# Nanobody mutations at the interface with a Gongylonema pulchrum BIG2 domain-containing protein

The target was a BIG2 domain-containing protein from Gongylonema pulchrum.

Target sequence: MSRILSCFYTVLIIRFAVQVDFEDEYRIPRDSRPGTVFGSVVAKSGTTVEYFTTNFNGETTSNAVQWADVDRRTGELRIIRNPKGRFANMEITMVSEGFTKTVTVSFLL

Starting nanobody, numbered sequentially rather than by an antibody scheme: QVQLQESGGGLVQPGGSLRLSCAASGRINSRYLVSWFRQAPGKEREFVAVATWSLSRIFYADSVQGRFTVSRDDAKNTVYLQMNSLKPEDTAVYYCAISRIIVGEDTPYYWGQGTQVTVSS

The predicted pose of the binder on its target:
């Protein structure tokens, strides 16, 4: 019994969550042009991490046209279309061989 | 408990095609990611593709972009990786993996057992 609990203890080792350096909210000028880099999301992981926008919601719909994106390799946040509306939310998923992690970034225009 | 079973691997000539399947048991919804990874002998496991379960978002590694396609059969709870224009460099054990999307938390993968793909003349 104790060896089994030790196995569960080992498997359930409480890991610190992967630390992610990012601002959770950005003020975006309405006239921002495609190509503008305005921030970043950086995972502090010992393994290779790739970044993907897995959801983008506008002020009136969860299927708003995406106008910001994240660089898959660097985590840089970039305008990809003229911003629309007064606010939006973006979910960014960090993918590594050992885990996934998702954060939300909000935009105010 | 979600269980994954890969199938569809095999031996194929360069330029050929294979379709891998990842059959999931258990309940999967749009708040899950499905991923494909591969591992060649002596190398680290590498990313191939990731998609939301609904396939509303699909992303590919640069090395496979344009050659590999992810699709899904809702009725069979199965995700596919269609691999076209295969190269010797694609030789690897291919794994599917599923993880939940939980904002603010690290989520581990649930892995399949892998299926071997060998591309050689």
């Amino acid at each position: 019994m104790s060896r089994i609990l030790s196995c569960f203890y080992t498997v359930l080792i409480i890991r610190f969550a992967v630390q992610v350096d990012f601002e959770d909210e950005y003020r975006i000028p309405r006239d921002s042009r495609p190509g503008t880099v305005f921030g970043s999301v950086v995972a502090k992981s010992g393994t290779t991490v790739e970044y993907f926008t897995t959801n983008f919601n506008g002020e009136t719909t969860s299927n708003a046209v995406q106008w910001a994106d994240v660089d898959r390799r660097t985590g840089e946040l970039r305008i990809i279309r003229n911003p629309k509306g007064r606010f939006a939310n973006m979910e960014i998923t960090m993918v590594s061989e050992g885990f996934t992690k998702t954060v939300t970034v909000s935009f105010l225009l | 408990q979600v269980q994954l079973q890969e199938s569809g691997g095999g031996l194929v000539q360069p330029g050929g095609s294979l379709r891998l399947s990842c059959a999931a048991s258990g309940r999967i919804n749009s708040r899950y990611l499905v991923s494909w990874f591969r591992q060649a002998p002596g190398k680290e496991r590498e990313f191939v593709a990731v998609a939301t379960w609904s396939l509303s978002r699909i992303f590919y590694a640069d090395s496979v972009q344009g050659r590999f396609t992810v699709s899904r059969d809702d009725a069979k709870n199965t995700v596919y990786l269609q691999m076209n224009s295969l190269k010797p460099e694609d030789t690897a054990v291919y794994y599917c993996a599923i993880s939940r999307i939980i904002v603010g938390e690290d989520t581990p993968y649930y892995w399949g057992q892998g299926t071997q793909v060998t591309v050689s003349s």

All structures and binding outcomes here were computed, and none was measured.

## CDR2 and CDR3 side chains

Round 1 introduced p.Thr52Leu, p.Arg57Leu and p.Glu105Phe into the starting nanobody, the first incumbent, and predicted binding was reduced. The variant could not be placed reliably on the target. In CDR2, Arg57 had lain against target Thr53 and Thr54 and hydrogen-bonded to target Gln66, whereas binder Thr52 and Glu105 made only marginal contact. Leucine cannot supply that hydrogen bond, one possible reason for the loss.

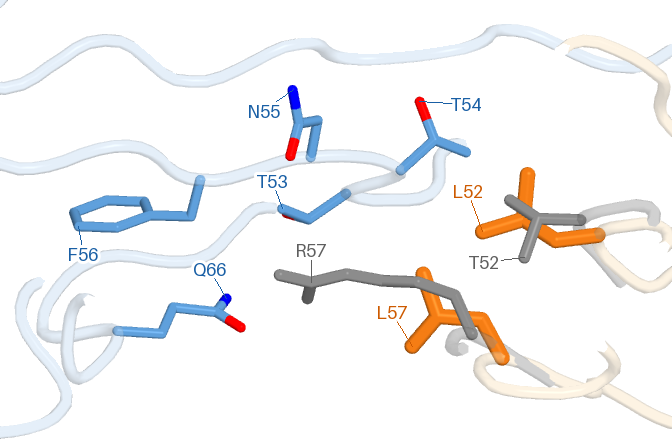
Binder p.Arg57Leu and p.Thr52Leu near target Thr53, Thr54 and Gln66, with old side chains in gray, new ones in orange and target residues in blue. In every panel, a dashed line is a polar contact in that particular model; some don't hold up in repeat predictions, and the text doesn't count them.

In round 2, p.Ser99Arg alone produced a large predicted loss. Ser99, in CDR3, had hydrogen-bonded to target Thr100, and with arginine there the model found no dependable binding position. The long, charged side chain probably did not fit the space beside this target strand.

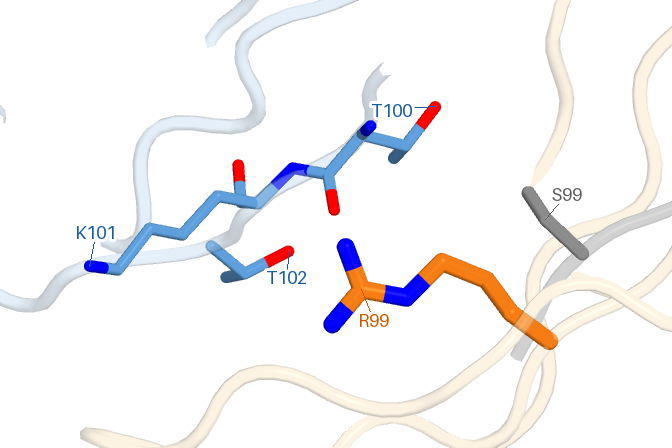
Binder p.Ser99Arg beside target Thr100, Lys101 and Thr102.

Round 3 combined p.Arg57Leu, p.Asp106Ala and p.Thr107Trp and ranked far worse, leaving the complex unresolved. In the incumbent, Asp106 formed a salt bridge with target Lys101 and a hydrogen bond to the backbone of target Val18. Thr107 paired its backbone with that of target Thr100 and made further hydrogen bonds to it. Alanine removed the charge and tryptophan added bulk, but neither effect could be separated from the loss of Arg57.

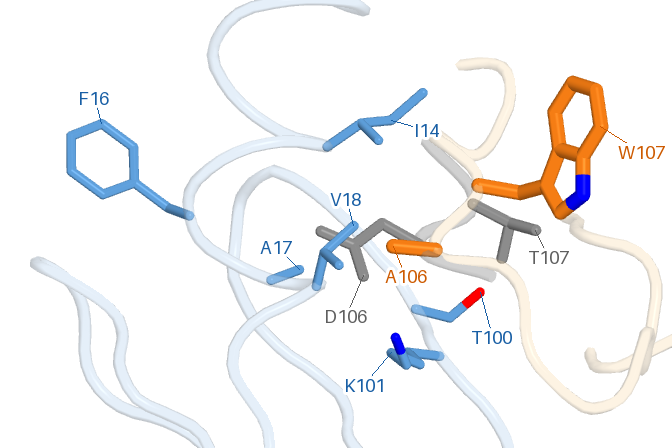
Binder p.Asp106Ala and p.Thr107Trp near target Val18, Thr100 and Lys101.

The CDR3 mutations of round 4, p.Ile101Met, p.Val103Ala and p.Pro108Leu, were computed to be unfavorable. Ile101 had rested on target Thr102, while methionine reached target Thr54 instead. Binder Val103 had met the target's own Val103, but the shorter alanine only grazed target Thr102. Position 108 stayed peripheral. Poorer nonpolar packing along the strand may explain the result, and the starting design was retained.

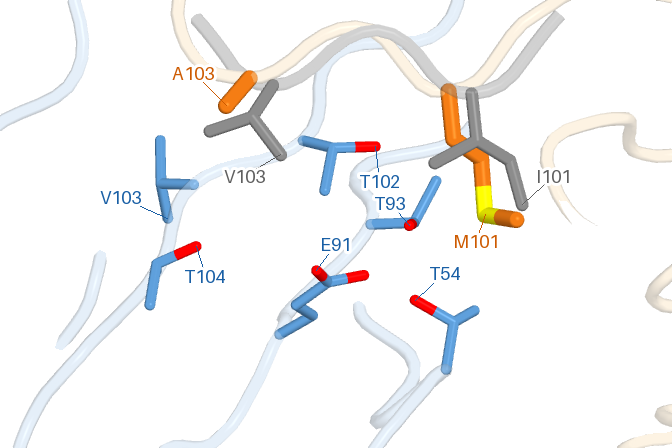
Binder p.Ile101Met and p.Val103Ala with target Thr54, Thr102 and Val103.

## The base of CDR3

With p.Tyr109Ile in round 5, predicted binding was improved, and this variant became the incumbent. Tyrosine had covered target Ser96 through Thr100 and hydrogen-bonded to the target backbone. Isoleucine gave up that bonding and packed only on target Gly98, Phe99 and Thr100. Elsewhere, binder Trp111, Phe47 and Arg57 gained contact with target Glu97, Arg72 and Asn55, respectively, while binder Leu33 and Phe37 lost some packing. The compact, branched side chain may have let the nanobody settle better against this turn.

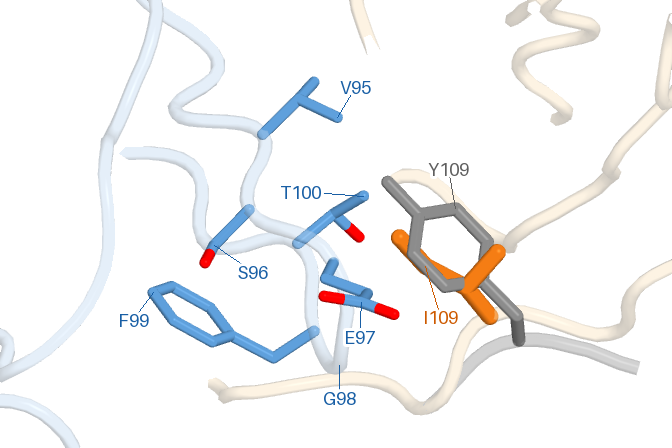
Binder p.Tyr109Ile against target Ser96 through Thr100.

Round 6 tested p.Arg100Lys, which left predicted binding essentially unchanged and was not kept. Binder Arg100 had hydrogen-bonded to target Thr100 through its backbone, and lysine made only faint contact there. Both are long and positively charged, and the choice between them appeared to matter little.

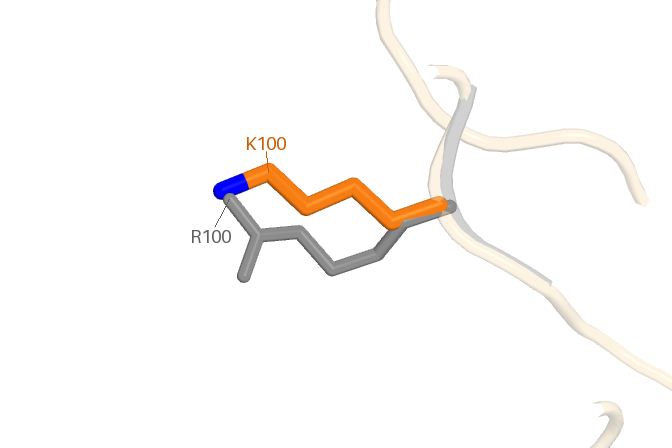
Binder p.Arg100Lys, with no target residue close enough to be drawn.

## Arg57 and the middle of CDR3

In round 7, p.Arg57Ile, p.Glu105Pro and p.Asp106Glu were predicted to destabilize the complex severely. No reliable arrangement of the two proteins emerged. Isoleucine could not reproduce the Arg57 hydrogen bond to target Gln66, and proline would constrain the CDR3 backbone. Glutamate kept the charge of Asp106 but extended its reach, possibly beyond what suited target Lys101.

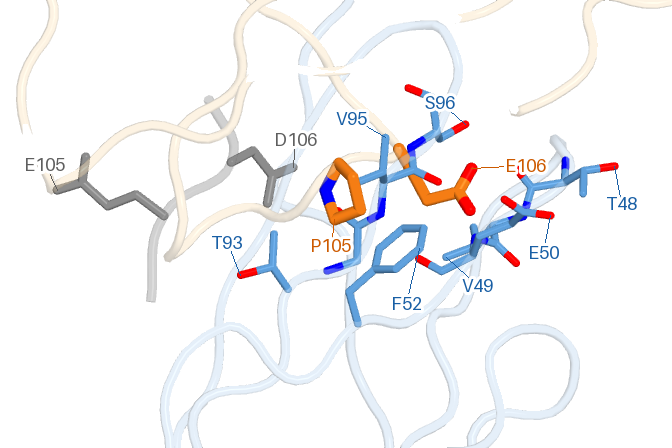
Binder p.Asp106Glu and p.Glu105Pro, with the variant laid onto the earlier design's pose and target Glu50, Phe52 and Thr93 through Ser96 drawn.

Round 8, comprising p.Arg57Asn, p.Gly104Ile and p.Asp106Asn, also ranked far worse and yielded no trustworthy complex. Binder Gly104 had formed a main-chain hydrogen bond with target Thr102, an arrangement that a branched side chain might obstruct. The asparagines remained polar, but one lacked the length of Arg57 and the other lacked the charge needed for a salt bridge with target Lys101.

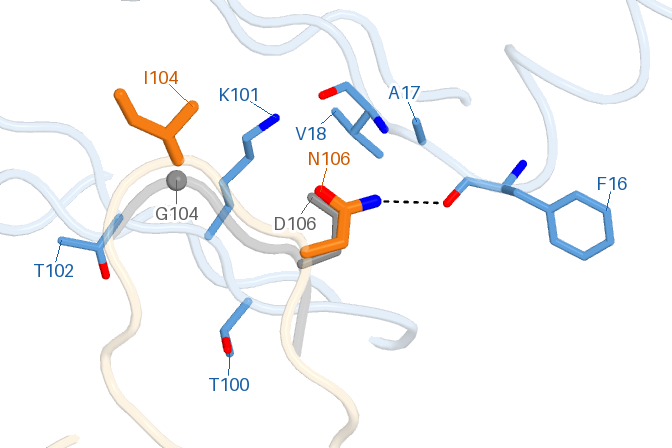
Binder p.Asp106Asn and p.Gly104Ile near target Val18, Lys101 and Thr102.

## Contacts along the target strands

For p.Arg31Asn, p.Ser99Arg and p.Glu105Pro in round 9, predicted binding was sharply reduced, and the binding mode was uncertain. Asparagine removed the positive charge with which CDR1 Arg31 had paired with target Glu91. However, p.Ser99Arg had caused a large predicted loss by itself, so this round said little about the other two mutations.

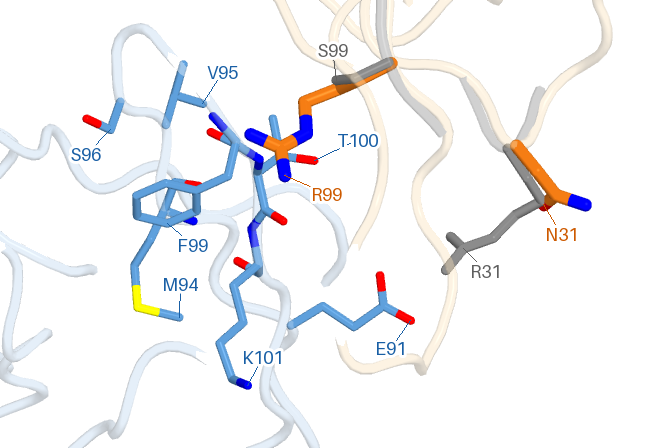
Binder p.Ser99Arg and p.Arg31Asn, with the variant laid onto the earlier design's pose near target Glu91 and Thr100.

Round 10 brought p.Ser99Asn, p.Thr107Glu and p.Pro108Leu together for a predicted gain, and all were carried forward. Asn99 still packed against target Thr100 but lacked the serine's hydrogen bond. Glu107 kept only the main-chain pairing with that threonine, and Leu108 lightly brushed target Gly98 and Phe99. New hydrogen bonds joined the backbones of binder Ile109 and target Gly98, and linked binder Arg57 to the target Thr53 backbone. Better backbone alignment may have outweighed the lost side-chain bonds, although no single mutation could be credited.

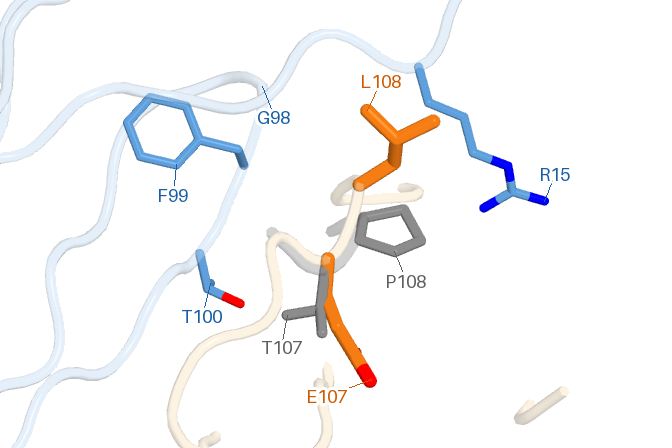
Binder p.Thr107Glu and p.Pro108Leu beside target Arg15, Gly98, Phe99 and Thr100.

In round 11, p.Phe59Leu, p.Ile102Asn and p.Gly104Tyr ranked worse than the new incumbent. In CDR2, Leu59 kept the phenylalanine's contact with target Phe52 and added target Arg72, but framework Phe47 lost both partners. Binder Leu33 and Arg57 gained contact with target Phe52, and position 102 remained marginal. Tyr104 made no lasting contact, forfeiting the glycine's backbone bond to target Thr102. Either that loss or the rearranged aromatic packing could have been responsible.

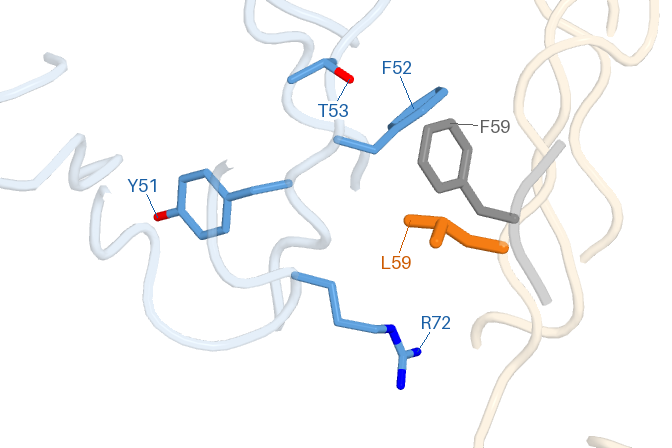
Binder p.Phe59Leu near target Phe52 and Arg72.

The round 12 set, p.Ile102Tyr, p.Asp106Glu and p.Leu108Asp, was computed to be strongly unfavorable. Glu106 still hydrogen-bonded to the target Val18 backbone, but packed against target Lys101 without the salt bridge. Tyr102 was as peripheral as the isoleucine. New salt bridges joined binder Asp108 to target Arg15 and binder Arg45 to target Glu97, while the backbone bond between binder Ile109 and target Gly98 disappeared. The new charge pairs apparently did not compensate for what was lost.

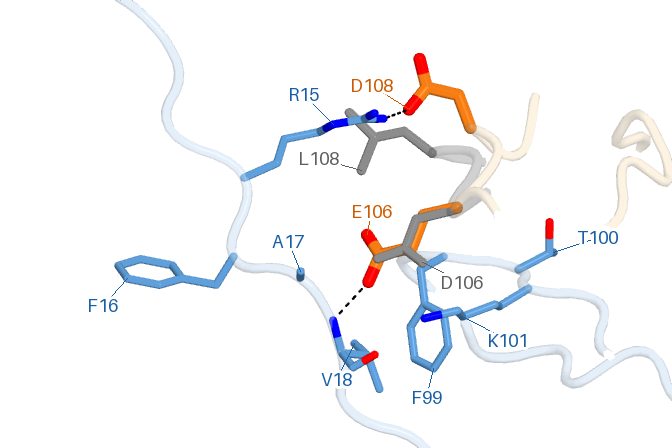
Binder p.Asp106Glu and p.Leu108Asp with target Arg15, Val18 and Lys101.

## CDR1 and the neighboring loops

Round 13 applied p.Arg31Asp, p.Leu33Tyr and p.Gly104Tyr, giving a large predicted loss and no credible docking position. Aspartate would be expected to repel target Glu91, which Arg31 had attracted. The tyrosines added bulk where binder Leu33 had skimmed the target sheet and Gly104 had paired with target Thr102. Their separate effects were unknown.

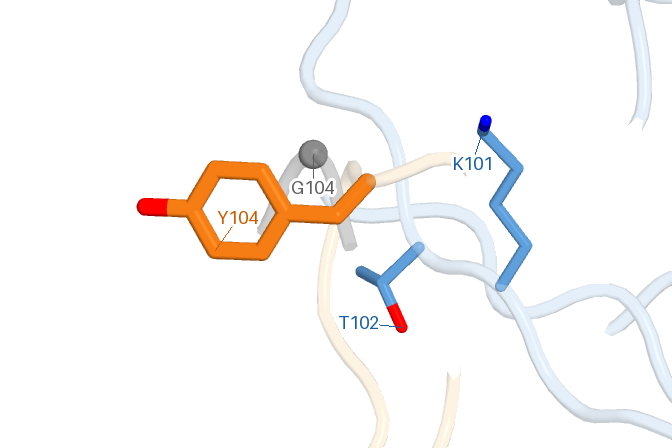
Binder p.Gly104Tyr, with the variant laid onto the earlier design's pose beside target Lys101 and Thr102.

Predicted binding was again greatly reduced in round 14, with p.Asn99Asp, p.Gly104Leu and p.Glu107Gln. The model did not settle on an interface. All three positions had lain along target Thr100 or Thr102. Aspartate may have been costly because it brought a charge into close packing, or leucine may have disturbed the backbone pairing of Gly104.

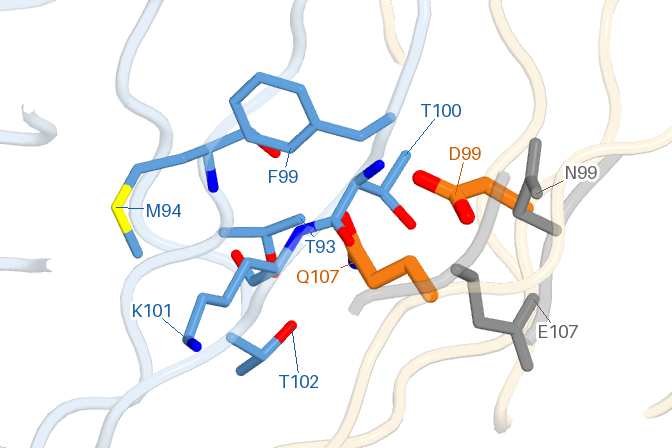
Binder p.Glu107Gln and p.Asn99Asp, with the variant laid onto the earlier design's pose near target Phe99 through Thr102.

In round 15, p.Ile28Pro and p.Tyr32His in CDR1, together with p.Ser54Asp in CDR2, were predicted to stabilize the complex and were adopted. None of these positions made sustained contact with the target before or after mutation, so the contacts did not explain the gain. An indirect effect on loop shape was possible.

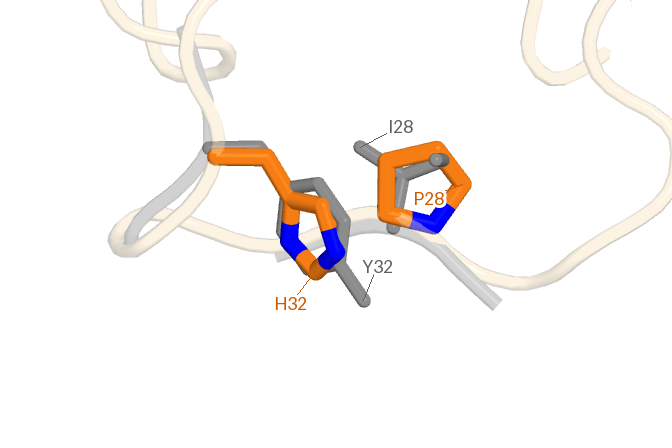
Binder p.Ile28Pro and p.Tyr32His, with no target residue close enough to be drawn.

Round 16 tested p.Leu33Trp, p.Ile101Arg and p.Asp106Ser, which ranked far worse and left the nanobody's position in doubt. Asp106 had contacted target Arg15 through Val18 as well as Lys101, and serine could not preserve its salt bridge. Tryptophan at 33 and arginine at 101, next to target Thr102, may also have crowded the interface. The incumbent was retained.

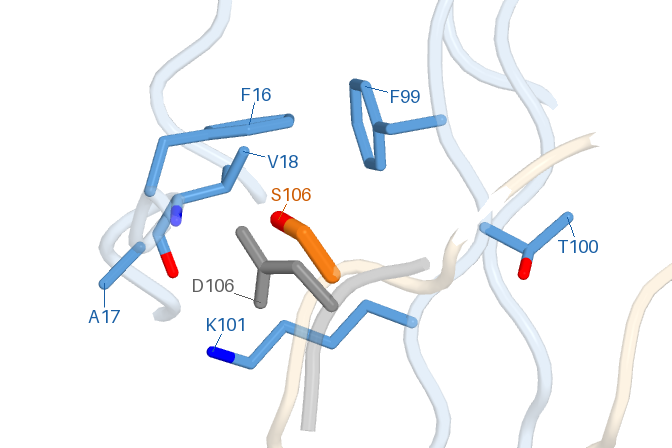
Binder p.Asp106Ser, with the variant laid onto the earlier design's pose near target Phe16 through Val18 and Lys101.

## The interface as a whole

The best design came from round 15 and carried p.Ile28Pro, p.Tyr32His, p.Ser54Asp, p.Ser99Asn, p.Thr107Glu, p.Pro108Leu and p.Tyr109Ile. It ranked far better than the start, and its interface was predicted with confidence.

Final nanobody: QVQLQESGGGLVQPGGSLRLSCAASGRPNSRHLVSWFRQAPGKEREFVAVATWDLSRIFYADSVQGRFTVSRDDAKNTVYLQMNSLKPEDTAVYYCAINRIIVGEDELIYWGQGTQVTVSS

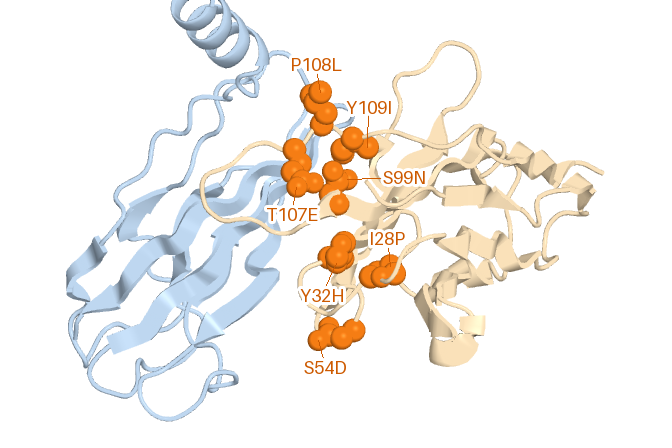
The final complex, with the target in pale blue, the binder in pale orange and side chains that differ from the start as orange spheres.

The predictions favored a CDR3 running along target Gly98 through Val103, held by backbone hydrogen bonds from binder Gly104, Glu107 and Ile109. Isoleucine was preferred to tyrosine at 109, and a small neutral polar residue suited 99. The best design also kept nonpolar Ile101 and Val103 on that strand, and Phe47, Val50 and Phe59 around target Phe52.

Charged binder residues met specific target partners: Asp106 with Lys101 and the Val18 backbone, Arg31 with Glu91, Asp62 with Arg72, and Arg57 with Thr53 and Gln66. Every variant that replaced Arg31, Arg57, Gly104 or Asp106 ranked worse, though always alongside other mutations. The predictions argued most directly against arginine at 99 and, more tentatively, against bulk at 33 or 104 and against trading backbone pairing for extra salt bridges.